Interviewer: This site mixes exposed aromatic rings with serines and charged side chains, so a binder has to cover greasy surface while satisfying the polar groups beside it. The target is a DUF5659 domain-containing protein from the Microgenomates group, and the binder is a nanobody.

The target sequence: MEDQDKNYKTSDFCLAAYLLAKNVPLTGTDREGGNRVTFLYQSSDELSLLISEYFQMQAVIEPMAFFAAQKRLKQIIYQK

The starting nanobody: QVQLVESGGGLVQTGGSLRLSCAASGRTFLVMVIGWFRQAPGKEREFVSSIQWYEGNTFYANSVKGRFTISRDNAKNTVYLQMNSLKAEDTAVYYCAAARRFYTTNTEPSDYDYWGQGTQVTVSS

Here is the predicted structure of the unmutated complex.
């Protein structure tokens, strides 16, 4: 279980796109027996801050960067 | 700094119910996970349940699954532990804890940075 001890997991596509647009590297994905994709990230103080800003509606992102991140995530989800 | 205050403990009969509250204050934006632990006399502190502060994902120790429910009220910065079908072995001091970081399940006391002072739960026949 090499990176299970300190991982953050989310199925929130919008949050995952936001994190990708902020250059937080996706460390993996998991499809746990279905069509629901879970995105994995390395836990860190910086990740916690970004998540806090996102849920408090204080996140700031350049619109085309966010759009590109969404397209990139869809490629990851639908291209195996 | 984050402060945690537990409440809702008390004496209850076997089969009864009790609801614990954990009120968080201070720099609550630091909180990623809230967990509940308990310690019975002569025993080590053990994991009961945890909830991710923002997304609400939950995890339970096997001994409490189906009987206990953890939940949160974001507007009040408060996490609740609803304890149903209480048994004598549930008797313990219950502690609320907050973690700044995620771990797989946040089930170890060392995963947590801030702790409350505890609230006593006593289950009698």

How do they meet?

Designer: The nanobody's CDR1 and CDR2 loops lie against a target helix carrying Ser48, Ser52 and Phe55. CDR3 reaches target Asp45 and the stretch from Asp5 to Tyr8. Numbering is sequential along each chain, with no antibody scheme. All structures and binding effects here are computed, and would need experiments to confirm them. Each mutant is built on and compared with the reference, the best design so far.

Interviewer: What is the expected affinity change for Tyr54 to Phe?

Designer: None to speak of, so the reference stays. This CDR2 tyrosine hydrogen-bonds to target Ser52 and Gln56 and rests against Ser52 and Phe55. Phenylalanine gives up the bonds but touches all three residues, which suggests the hydroxyl is dispensable.

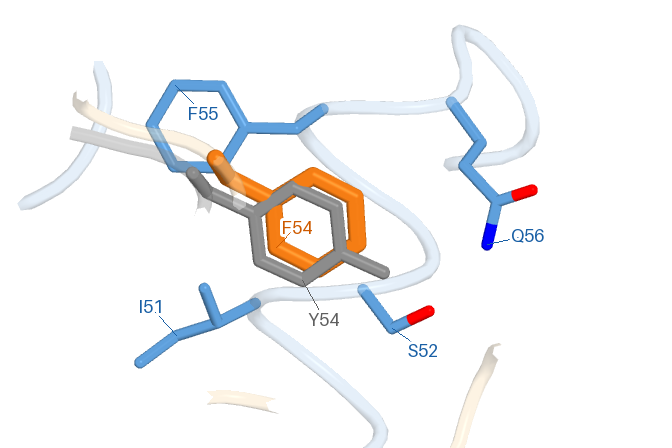
Tyr54 to Phe, with the old side chain gray, the new one orange, and target Ile51, Ser52, Phe55 and Gln56 blue. Dashes in these pictures mark polar contacts in a single prediction; the text counts only contacts that most of the models share.

Interviewer: Does Tyr103 to His, with Asp111 to Thr, improve recognition?

Designer: Yes, predicted recognition improves, and this mutant becomes the reference. In CDR3, Tyr103 leans on target Lys6. Histidine keeps that contact, adds packing against target Asp5 and hydrogen-bonds to its backbone. Binder Thr104 also gains a backbone bond to target Asn7. Position 111 makes no lasting contact either way, but the two mutations' contributions can't be separated.

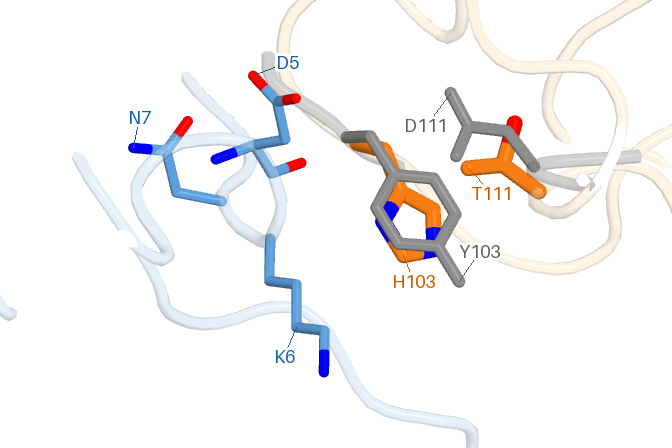
Tyr103 to His and Asp111 to Thr, with target Asp5, Lys6 and Asn7.

Interviewer: Does Met32 to Ser, with Thr104 to Ser, compromise binding?

Designer: Yes, predicted binding suffers badly, and no reliable complex emerges. Met32 in CDR1 covers target Ser48 and Ile51, while Thr104 bonds to the backbone of target Gln4, Asp5 and Asn7. Both serines remove nonpolar bulk, and either could be responsible.

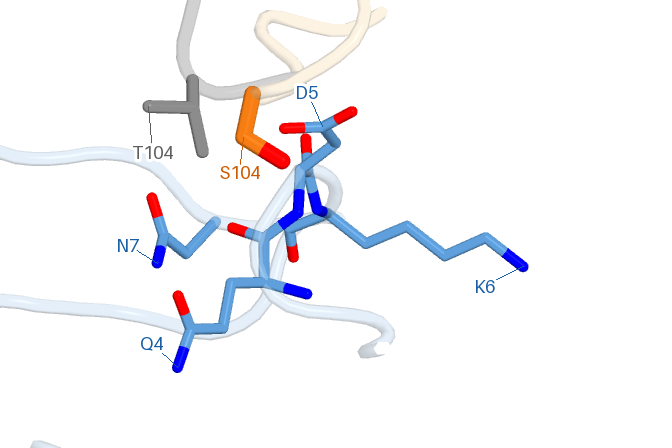
Thr104 to Ser, overlaid on the reference pose, with target Gln4, Asp5, Lys6 and Asn7.

Interviewer: What affinity change is expected from Met32 to Phe alone?

Designer: A large decrease, with the nanobody's placement now uncertain. Phenylalanine is hydrophobic too, but its rigid ring may not fit where flexible methionine lies against target Ser48 and Ile51.

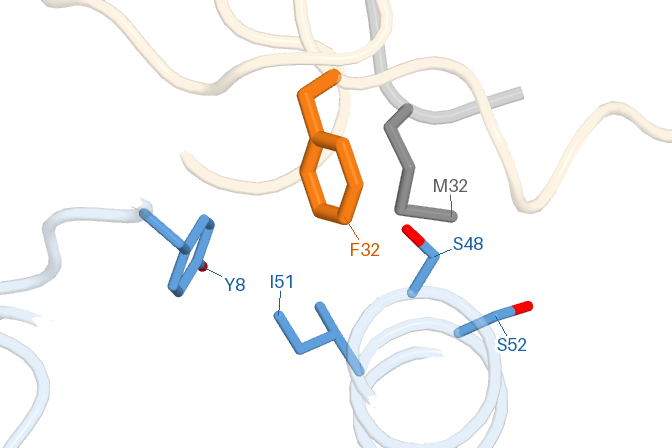
Met32 to Phe, with target Tyr8, Ser48, Ile51 and Ser52.

Interviewer: Is the target better recognized with Met32 to Leu and Thr105 to Val?

Designer: No, modelled recognition is far worse, with no dependable binding mode. Leucine is close to methionine in size, but shorter and branched, so it may fit poorly against target Ser48 and Ile51. Binder Thr105 has no steady contact, though losing its hydroxyl could disturb CDR3.

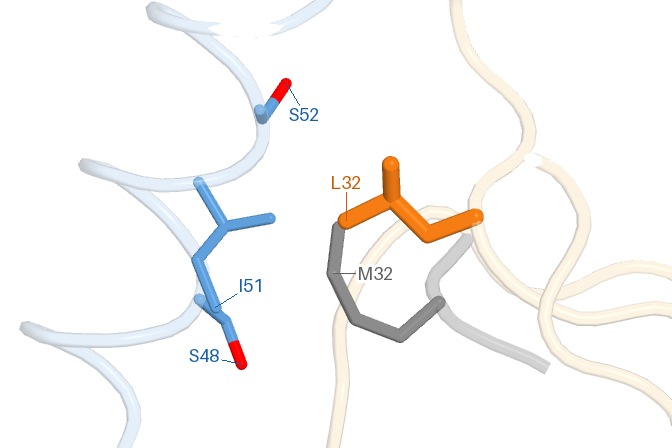
Met32 to Leu, with target Ser48, Ile51 and Ser52.

Interviewer: Does Tyr54 to Phe, with Phe102 to Leu, cost any binding?

Designer: Yes, computed binding weakens. Position 54 loses its hydrogen bond to target Ser52 but keeps its packing. Phe102 in CDR3 spans target Tyr8 and Ile51, whereas leucine loses Ile51, though the backbone bond to target Ser43 survives. Since Tyr54 to Phe is neutral in the starting design, I suspect the smaller side chain at 102.

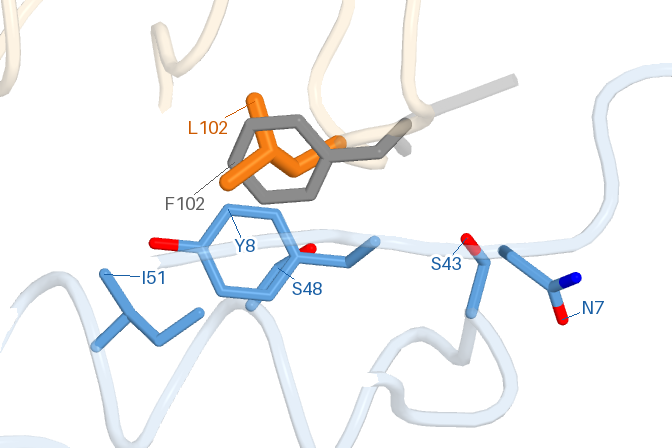
Phe102 to Leu, with target Asn7, Tyr8, Ser43, Ser48 and Ile51.

Interviewer: How should affinity respond to Tyr54 to Arg plus Glu55 to Lys?

Designer: It is predicted to fall steeply, and the pose becomes unreliable. Binder Glu55 hydrogen-bonds to target Tyr8 and Thr10. Target Asp12 is nearby, so a positive charge might seem attractive, but lysine cannot accept hydrogen bonds as a carboxylate does. Arginine also removes the ring lying against target Phe55, so the cause may be shared.

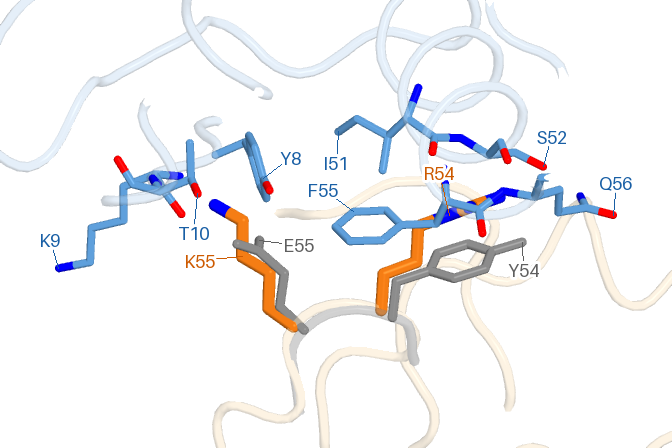
Tyr54 to Arg and Glu55 to Lys, overlaid on the reference pose, with target Tyr8, Thr10, Ser52 and Phe55.

Interviewer: Does Phe29 to Leu, with Phe102 to Leu, confer better recognition?

Designer: No, predicted recognition worsens. Position 29 in CDR1 keeps its backbone bond to target Ser52 and even adds contact with Gln56. Binder Leu102 again fails to reach target Ile51. That recurring loss points toward position 102, although neither mutant isolates it.

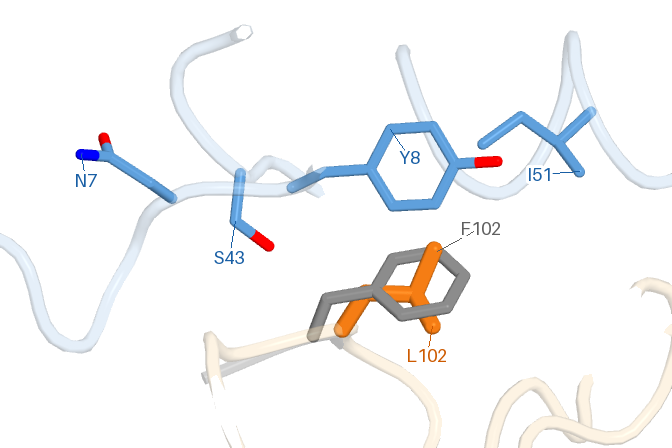
Phe102 to Leu, with target Asn7, Tyr8, Ser43 and Ile51.

Interviewer: Does Met32 to Asn compromise binding?

Designer: Yes, severely in the prediction, which yields no trustworthy arrangement. A short polar amide is probably a poor partner for target Ile51. Taken with the other replacements, it suggests this spot needs methionine's combination of length, flexibility and nonpolar character.

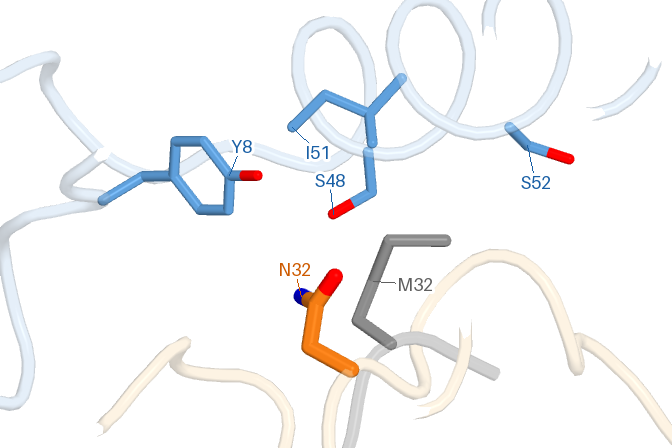
Met32 to Asn, with target Tyr8, Ser48, Ile51 and Ser52.

Interviewer: What is the expected affinity change for Val31 to Ile with His103 to Tyr?

Designer: An increase, making this the reference, with Thr111 retained. Position 31 in CDR1 has no stable contact before or after. The restored Tyr103 keeps target Lys6 but gives up histidine's contacts with Asp5, and binder Thr104 loses its backbone bond to target Asn7. The contacts don't explain this gain.

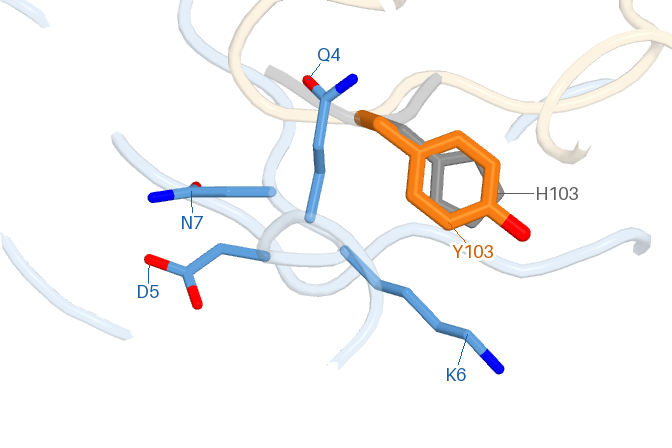
His103 to Tyr, with target Gln4, Asp5, Lys6 and Asn7.

Interviewer: Does recognition improve with Glu55 to Leu and Asn106 to Asp?

Designer: No, it is computed to be much worse, and the nanobody can't be placed with confidence. Leucine might still touch target Phe55, but its side chain cannot hydrogen-bond to Tyr8 or Thr10. Binder Asn106 makes no persistent contact, though a new charge there could also matter.

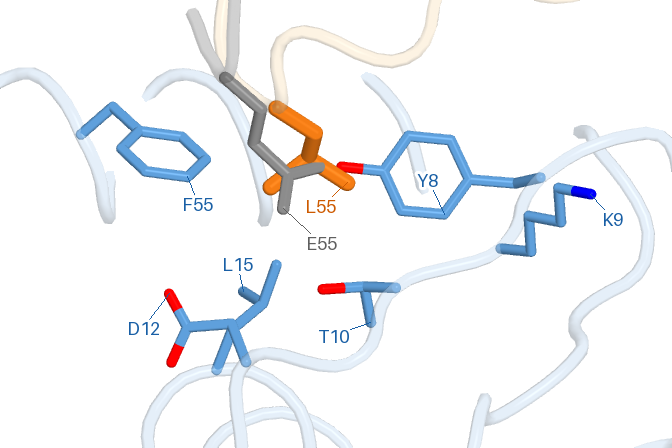
Glu55 to Leu, with target Tyr8, Thr10, Asp12 and Phe55.

Interviewer: Does Arg101 to Leu compromise binding?

Designer: No, it's a large predicted improvement, and this mutant becomes the reference. Arg101 in CDR3 touches target Ser44 and forms a salt bridge with Asp45, but also sits near the target's positive Lys6. Leucine nestles against all three. Binder Arg100 regains a salt bridge with target Asp45, and binder Tyr54 and Thr104 pick up hydrogen bonds to target Gln56 and Asn7, respectively. Leucine plausibly relieves the repulsion while the neighbouring arginine satisfies the acid. A salt bridge has to be judged together with the charges around it.

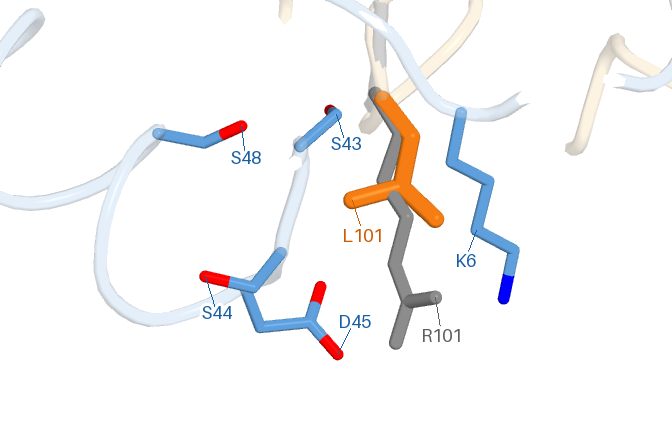
Arg101 to Leu, with target Lys6, Ser43, Ser44, Asp45 and Ser48.

Interviewer: What should Tyr103 to Ser plus Thr107 to Arg do to affinity?

Designer: A decrease is expected, so the reference stands. Tyr103 now lies against target Asp5 and Lys6, while little serine only grazes that stretch. Position 107 has no steady contact in either form. Lost packing is the simplest reading, though the added charge may contribute.

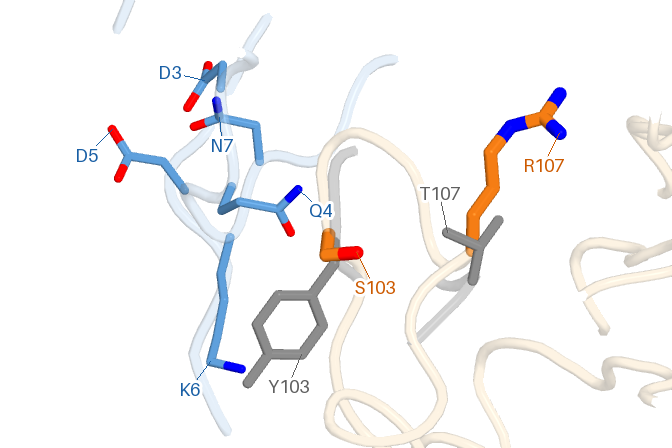
Tyr103 to Ser and Thr107 to Arg, with target Asp3 through Asn7.

Interviewer: Does Tyr54 to Met improve recognition?

Designer: No, modelled recognition drops sharply, leaving no convincing pose. Methionine lacks both the hydroxyl that bonds to target Ser52 and Gln56 and the ring that meets target Phe55. Since phenylalanine is tolerated in the starting design, the ring is probably the important loss.

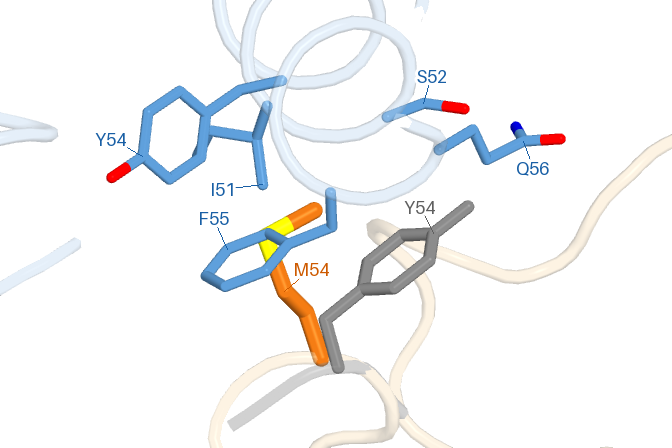
Binder Tyr54 to Met, overlaid on the reference pose, with target Ile51, Ser52, Phe55 and Gln56.

Interviewer: Is binding compromised by Glu55 to Leu with Phe102 to Trp?

Designer: Yes, computed binding is much weaker, and how the two proteins would meet is unclear. Leucine again removes the carboxylate that bonds to target Tyr8 and Thr10. Tryptophan keeps position 102 aromatic, but may be too bulky where phenylalanine fits against target Tyr8 and Ile51, with its backbone bonded to target Asn7 and Ser43. Both mutants carrying Leu55 fare badly, which casts suspicion on it, though neither isolates it.

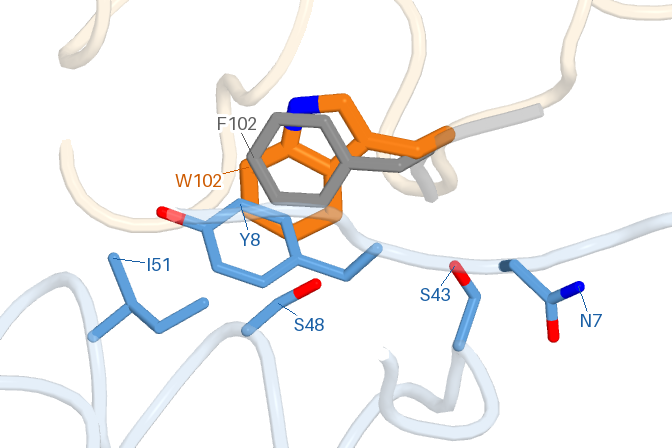
Phe102 to Trp, with target Asn7, Tyr8, Ser43, Ser48 and Ile51.

Interviewer: What is the expected affinity change for Tyr54 to Leu with Phe102 to Leu?

Designer: A large predicted decrease, and the geometry is uncertain. The mutant removes the ring that meets target Ser52 and Phe55, and also the one that meets target Tyr8 and Ile51. I can't divide the blame, but hydrophobicity alone seems not to replace those broad, flat surfaces.

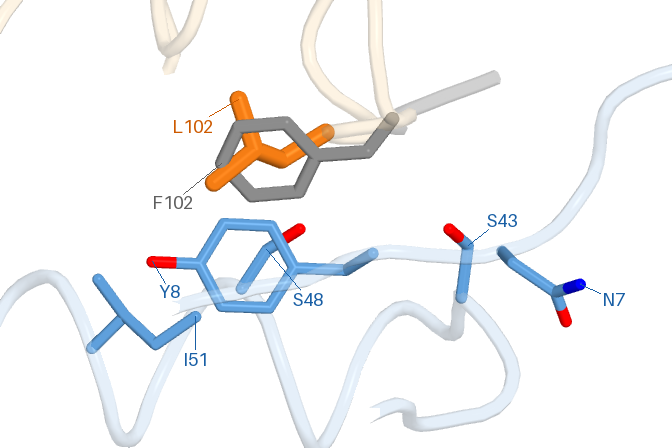
Phe102 to Leu, with target Asn7, Tyr8, Ser43, Ser48 and Ile51.

Interviewer: Which design comes out best overall?

Designer: The one carrying Val31 to Ile, Arg101 to Leu and Asp111 to Thr. It is predicted to bind far better than the start, with a confidently modelled interface.

Its sequence: QVQLVESGGGLVQTGGSLRLSCAASGRTFLIMVIGWFRQAPGKEREFVSSIQWYEGNTFYANSVKGRFTISRDNAKNTVYLQMNSLKAEDTAVYYCAAARLFYTTNTEPSTYDYWGQGTQVTVSS

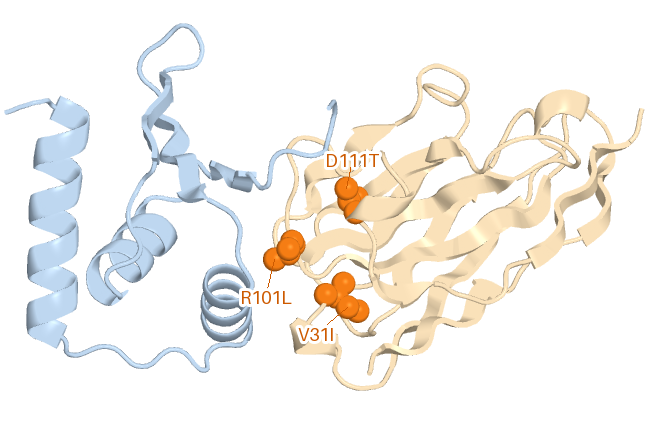
The whole final complex, with the target pale blue, the binder pale orange and the side chains that differ from the start as orange spheres.

Interviewer: What does this target want from a binder?

Designer: The predictions favor methionine at binder position 32, against target Ser48 and Ile51, and an aromatic ring at 54, against target Phe55. At 101 they favor leucine over arginine beside target Lys6, leaving binder Arg100 to pair with target Asp45. On the weaker evidence of paired mutations, they favor binder Glu55 for bonding to target Tyr8 and Thr10, Phe102 for spanning target Tyr8 and Ile51, and a ring at 103 over target Lys6, next to the backbone pairing of binder Thr104. They argue against replacing Met32, trading the interface rings for nonaromatic side chains, or removing the carboxylate at 55.